The starting design is a 117-residue nanobody modelled against a SiaC family regulatory phosphoprotein domain-containing protein from the Bacteroidota/Chlorobiota group.

Target sequence: MYPEPIIIEPASKTPEIIFDKENNIFQIRGRSITENAFEYYEPVKYWLTEYLKNPNKQTKLVLNFDYLNSSSLIQISHIIALLEKSFKKGANILLVWQYEEGDELIENTGIELNLISHIPFVTEIFKNEDFEKFDFDF

Starting nanobody: QVQLVESGGGLVQAGGSLRLSCAASGIDFILDYMAWYRQDPGKQRALVARIEANLPSNYDDSVKGRFTISRDNAKNTVHLQMNSLKPEDTAVYYCNALSVSEEEFYWGQGTQVTVSS

Backbone model:
Amino acid sequence: MYPEPIIIEPASKTPEIIFDKENNIFQIRGRSITENAFEYYEPVKYWLTEYLKNPNKQTKLVLNFDYLNSSSLIQISHIIALLEKSFKKGANILLVWQYEEGDELIENTGIELNLISHIPFVTEIFKNEDFEKFDFDF
Amino acid sequence: QVQLVESGGGLVQAGGSLRLSCAASGIDFILDYMAWYRQDPGKQRALVARIEANLPSNYDDSVKGRFTISRDNAKNTVHLQMNSLKPEDTAVYYCNALSVSEEEFYWGQGTQVTVSS
């Protein structure tokens, strides 16, 4: 079965998610502070399980959090574990962990996840162009 | 343009040793991650060993203590020293690498290792 894209709009407590096999886009962006992290991420983990049965030639997962509570971090760890199982079977998987300059909490979270994972991680500074250009928080 | 070329495979008796080498050509950048995978007859490809700058090497449990991965950064070359070989180690061994700057994975053509009992 070819998984249809999962596209979730951002909300006050949950991030934007775009997992799209045809366009090779895999990203989670924003803040994740939901109390129901297991329920929120369950369909995402299911989608990924189906995708990883026949993954694309390369998979780049971009994770860009401005805030991540502990229950969401557990779910992100599970997502990384799913990817690692496929990576160990030869899937080309790269994880990009983005953080805003000066956000030591998010930066260190990425470092800690990298230390416990076999997947190649890239940690990089993300510049919030909207913050610099439009300092009005729409 | 970027090519990974494996060498050092062949036929060896059980208990023997082989040293695999993988050299990258057509590259003027650093390969951040290098690894060896193997594909047993009739099975899926599996990670054997991985090495990257500034992190400990990682090994599949089945080869721990027998295989050693190493790299020569100046030559963009990775090696796999395989000791105490068993018939179960018979497989095609593939070199794999990632360039972070190019965000690109590379694979070699594979080299056959056959361990006779």

Every structure and outcome here reflects how a prediction model sees the interface, and none comes from an experiment. Numbering is sequential along each chain rather than by an antibody scheme.

The binder uses both loops and framework. In CDR3, Phe105 rests against target Gln58 and strand residues Asn92, Ile93 and Leu94, while Val100 meets target Val122 and Glu103 pairs with target Lys60. Binder Tyr33 and Leu98 touch target Pro120, and Arg50 and Asn58 of CDR2 meet target His118. Framework residues Tyr37, Leu47 and Trp107 lie along the target stretch from Phe87 to Asn92. Each candidate is compared with the parent sequence, the best design so far.

## Position 50: tyrosine

Changing arginine 50 to tyrosine in CDR2 gives a far poorer predicted binder. Arg50 leans on target His118 and hydrogen-bonds to its backbone, whereas the candidate cannot be placed reliably. A rigid ring may be unable to reproduce arginine's reach and hydrogen bonding.

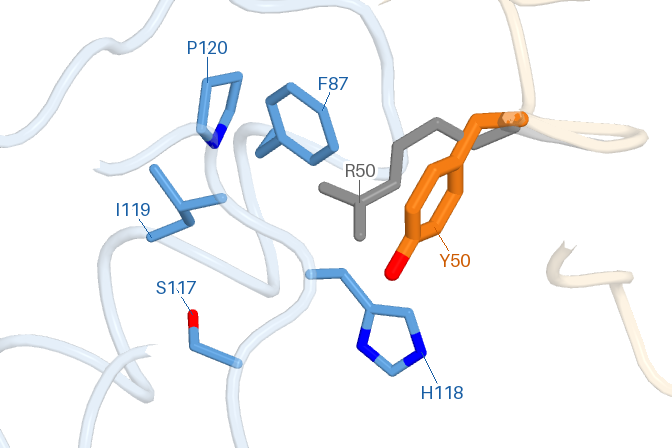
Arginine 50 to tyrosine, overlaid on the parent pose, with the old side chain gray, the new one orange and target residues, including Phe87 and His118, blue. Only one of the repeated predictions is pictured each time, with dashes for its possible hydrogen bonds; the discussion ignores those that don't recur across predictions.

## Position 105: tyrosine

With phenylalanine 105 to tyrosine in CDR3, predicted affinity falls sharply. The original ring lies against target Asn92, Ile93 and Leu94, and no dependable pose emerges after the edit. There may be no room or suitable partner for the added hydroxyl.

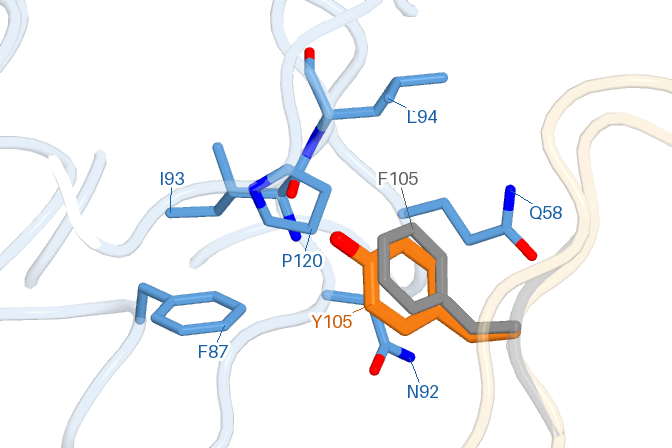
Phenylalanine 105 to tyrosine on the parent pose, beside target Gln58, Asn92, Ile93 and Leu94.

## Position 103: tyrosine

The CDR3 edit glutamate 103 to tyrosine is strongly disfavored by the calculation. Glu103 has a salt bridge to target Lys60 and a backbone hydrogen bond to target Gln58. Tyrosine removes the charge and adds bulk, but with the candidate's placement uncertain, neither can be singled out as the cause.

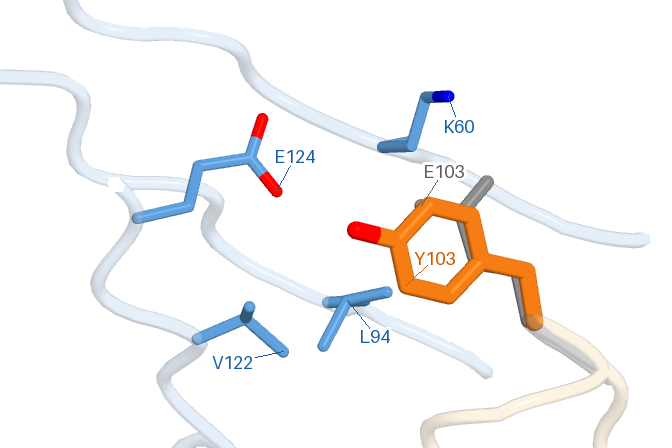
Glutamate 103 to tyrosine on the parent pose, with target Lys60, Leu94, Val122 and Glu124.

## Position 104: arginine

Next along CDR3, glutamate 104 to arginine is far inferior by the score. Glu104 only grazes target Gln58, yet the candidate has no convincing pose. That light contact does not explain the loss, though reversing a charge near target Lys60 might.

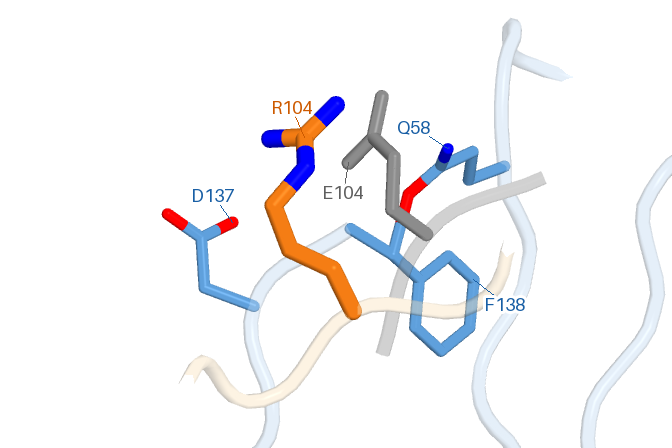
Glutamate 104 to arginine, with target Gln58, Asp137 and Phe138.

## Position 58: lysine

Predicted affinity decreases steeply with asparagine 58 to lysine in CDR2. Binder Asn58 sits against target His118, while the lysine version finds no reliable placement. A longer, positive side chain may be unwelcome near target Lys88.

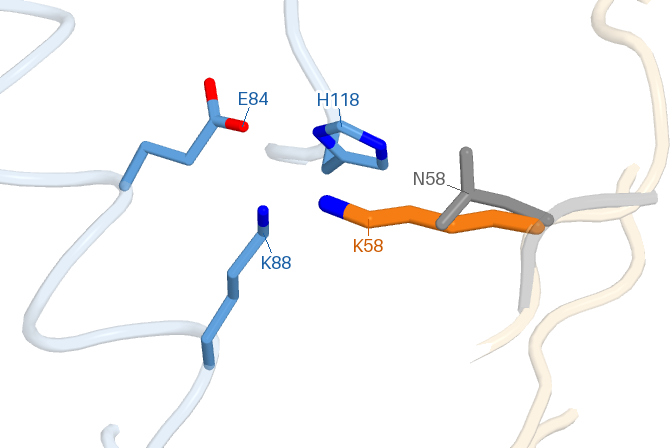
Asparagine 58 to lysine on the parent pose, near target Glu84, Lys88 and His118.

## Position 105: leucine

Editing phenylalanine 105 to leucine yields a much poorer predicted binder. The ring's contacts along the target strand give way to an uncertain pose. Leucine is also hydrophobic, which suggests that this CDR3 site depends on the ring's size or flat shape.

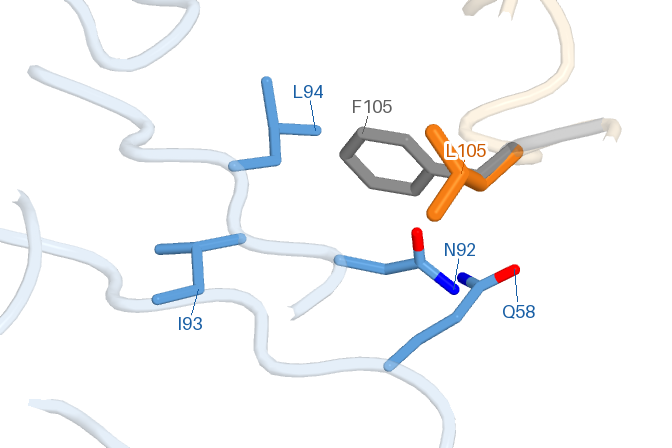
Phenylalanine 105 to leucine on the parent pose, against target Gln58, Asn92, Ile93 and Leu94.

## Position 105: glutamine

The candidate with phenylalanine 105 to glutamine is inferior by the score. In place of the ring's packing, Gln105 hydrogen-bonds to target Asn92 and the Ile93 backbone and touches target Pro120. The binder shifts: its Tyr33 moves from target Pro120 to Val122 and Thr123, and its Tyr37 loses contacts with target Phe87 and Gly90. The new hydrogen bonds apparently do not repay these losses.

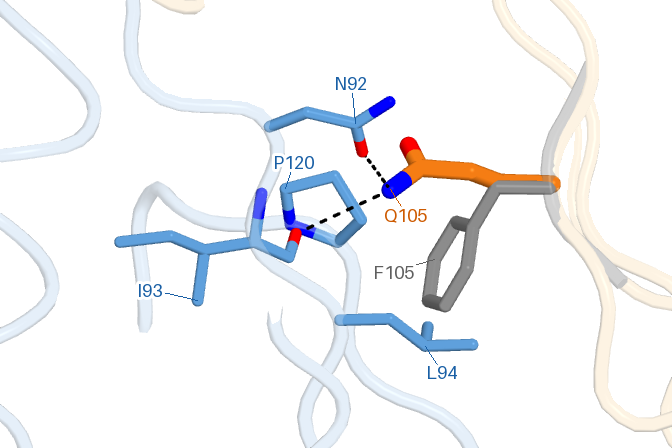
Phenylalanine 105 to glutamine, with the parent overlaid on the new pose beside target Asn92, Ile93, Leu94 and Pro120.

## Position 33: glutamine

In CDR1, tyrosine 33 to glutamine makes predicted affinity fall a long way. Tyr33 rests on target Pro120, and the edited binder cannot be positioned with confidence. Aromatic rings often pack well against proline, and a flexible amide is probably a weak substitute.

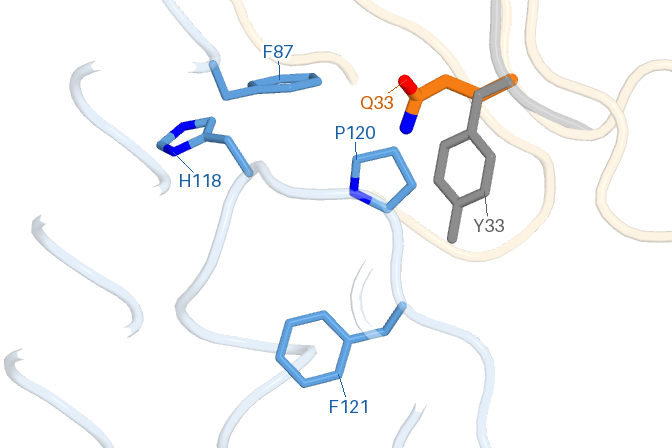
Tyrosine 33 to glutamine on the parent pose, with target Phe87, His118, Pro120 and Phe121.

## Position 100: lysine

Changing valine 100 to lysine in CDR3 gives a far better predicted binder, which becomes the parent sequence. Lys100 keeps valine's contact with target Val122 and adds a hydrogen bond to the backbone of target Phe121. Lysine plausibly suits this strand because its carbon chain can pack while its amine reaches a carbonyl. Elsewhere, binder Tyr37 gains contact with target Lys88, and binder Phe105 with target Phe87. Binder Glu103 now sits close to another acid, target Glu124.

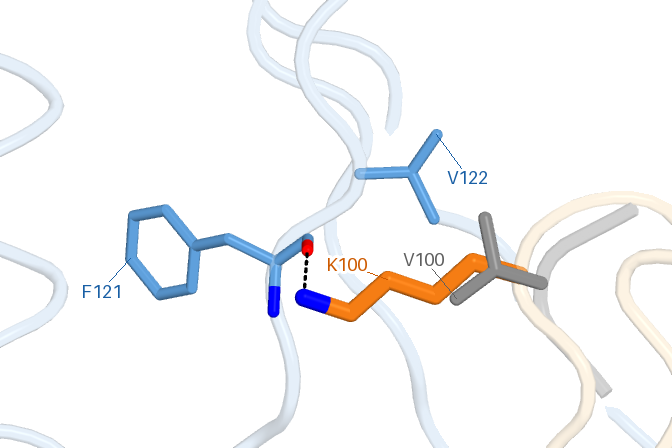
Valine 100 to lysine, beside target Phe121 and Val122.

## Position 55: isoleucine

Leucine 55 to isoleucine in CDR2 leaves predicted affinity essentially unchanged and is not carried forward. Either side chain merely brushes target Asn114 and Leu115, so the change in branching probably has little to act on.

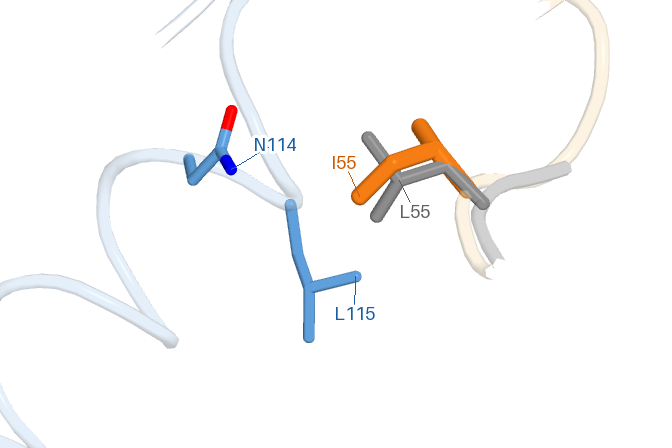
Leucine 55 to isoleucine, near target Asn114 and Leu115.

## Position 103: alanine

With glutamate 103 to alanine, predicted affinity rises, and this candidate becomes the parent sequence. The CDR3 residue gives up its salt bridge to target Lys60 and its packing on target Leu94, but no longer holds a negative charge near target Glu124. Its backbone hydrogen bond moves from target Gln58 to Lys60.

The pose also shifts. Binder Tyr37 leaves target Phe87 and Lys88 to bond with the Gly90 backbone and touch Asn92, while binder Arg45 approaches the like charge of target Lys57. Relief of repulsion between the acids may contribute to the gain, but tyrosine also removed that charge in the earlier parent, so small size probably matters too.

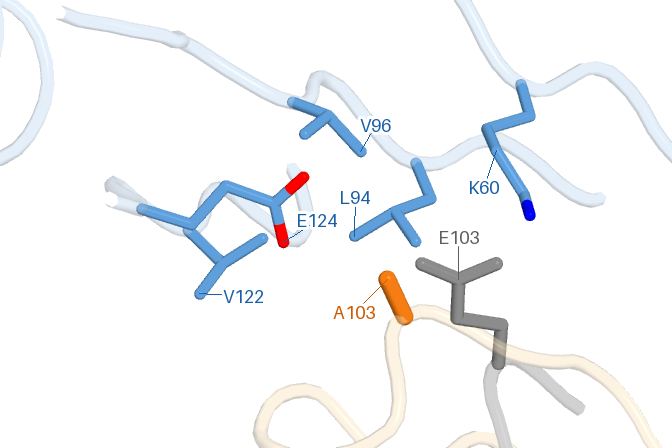
Glutamate 103 to alanine, with target Lys60, Leu94, Val122 and Glu124.

## Position 103: arginine

The calculation disfavors alanine 103 to arginine. Arg103 keeps the backbone bond to target Lys60, adds packing on target Leu94, Val122 and Glu124, and forms a salt bridge with that glutamate. Its neighbors lose ground, however: binder Glu104 loses a salt bridge to target Lys60, binder Leu98 leaves target Leu94, and binder Phe105 leaves target Thr59. The local gains seem to be outweighed by disruption across CDR3.

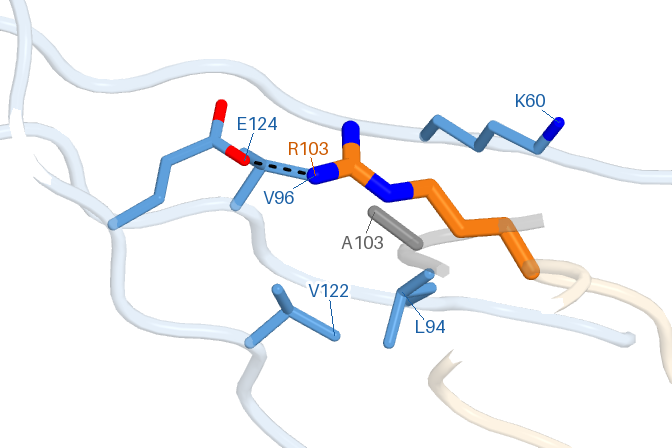
Alanine 103 to arginine, with target Lys60, Leu94, Val122 and Glu124.

## Position 100: isoleucine

Lysine 100 to isoleucine is far inferior by the score. In the parent sequence, Lys100 now lies against target Pro120 and Val122 without its earlier hydrogen bond, and the candidate has no trustworthy pose. Since valine also trails lysine, this CDR3 site may prefer a long, flexible chain with a charged tip to a branched hydrophobic one.

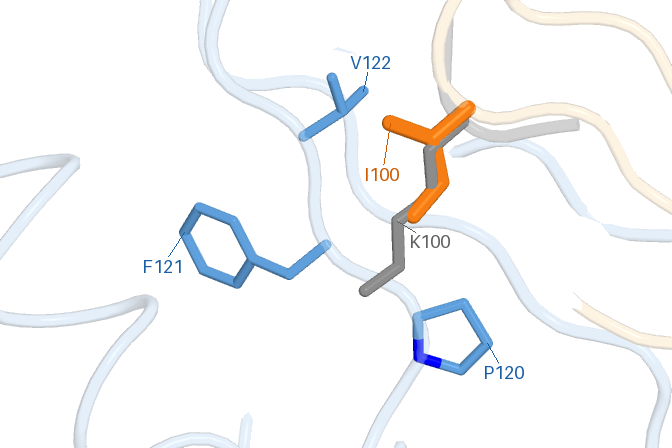
Lysine 100 to isoleucine on the parent pose, beside target Pro120, Phe121 and Val122.

## Position 98: phenylalanine

Predicted affinity decreases greatly with leucine 98 to phenylalanine in CDR3. Both side chains contact target Leu94 and Pro120. Binder Tyr37 trades packing on target Asn92 for a hydrogen bond, and binder Lys100 regains its bond to the target Phe121 backbone. Meanwhile, binder Tyr33 loses target Pro120, and binder Arg50 loses a bond to the target Ala91 backbone. The larger ring may crowd these neighbors out of place.

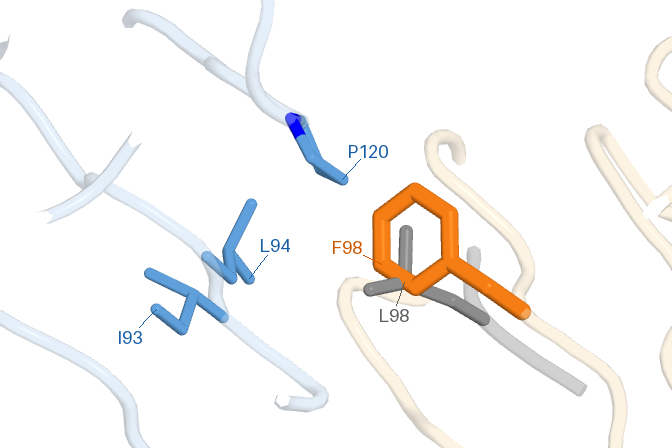
Leucine 98 to phenylalanine, against target Ile93, Leu94 and Pro120.

## Position 58: arginine

Back in CDR2, asparagine 58 to arginine is heavily disfavored by the calculation. Binder Asn58 now only skims target Phe87 and Lys88, yet the edit leaves the pose unresolved. As with lysine, extra length or positive charge near target Lys88 is a plausible cause.

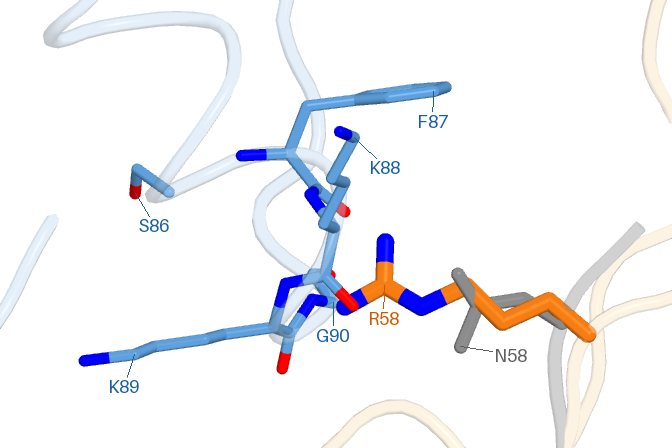
Asparagine 58 to arginine on the parent pose, near target Phe87, Lys88 and Lys89.

## Position 58: aspartate

Asparagine 58 to aspartate is about level with the parent sequence by the score and is not kept. Asparagine's faint contact with target Phe87 and Lys88 gives way to no consistent contact. This suggests that the CDR2 position contributes little in this pose, even though long, positive residues here are costly.

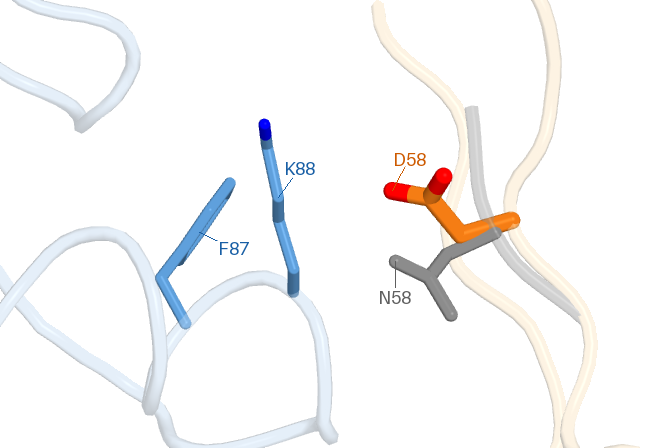
Asparagine 58 to aspartate, with target Phe87 and Lys88.

## The resulting design

The best design overall carries valine 100 to lysine and glutamate 103 to alanine. It is a far better predicted binder than the start, and its interface is modelled with confidence.

Final sequence: QVQLVESGGGLVQAGGSLRLSCAASGIDFILDYMAWYRQDPGKQRALVARIEANLPSNYDDSVKGRFTISRDNAKNTVHLQMNSLKPEDTAVYYCNALSKSEAEFYWGQGTQVTVSS

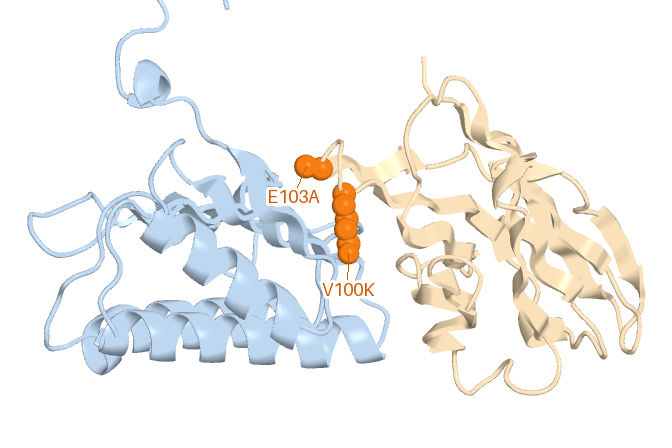
The whole final complex, with the target pale blue, the binder pale orange, and binder Lys100 and Ala103 as orange spheres.

The predictions favor a binder that covers target Phe87, Leu94 and Pro120 with closely fitted side chains. On the binder, that means phenylalanine at 105, the aromatic Tyr33, and leucine rather than a larger ring at 98. Around them, binder Arg50 bonds to the backbone of target Phe87, Gly90 and Ala91, and binder Glu104 pairs with target Lys60. Binder Tyr37, Leu47, Asn96 and Trp107 also make contact, although no edit tests them.

Within CDR3, the calculation prefers a long, flexible lysine at 100 and a small, neutral residue at 103. It tolerates conservative edits at binder positions 55 and 58. The changes it suggests avoiding are long, positive side chains at 58 or 104, bulk at 98 or 103, branched hydrophobic residues at 100, and replacement of Tyr33, Arg50 or Phe105, where even the step from phenylalanine to tyrosine carries a large predicted cost.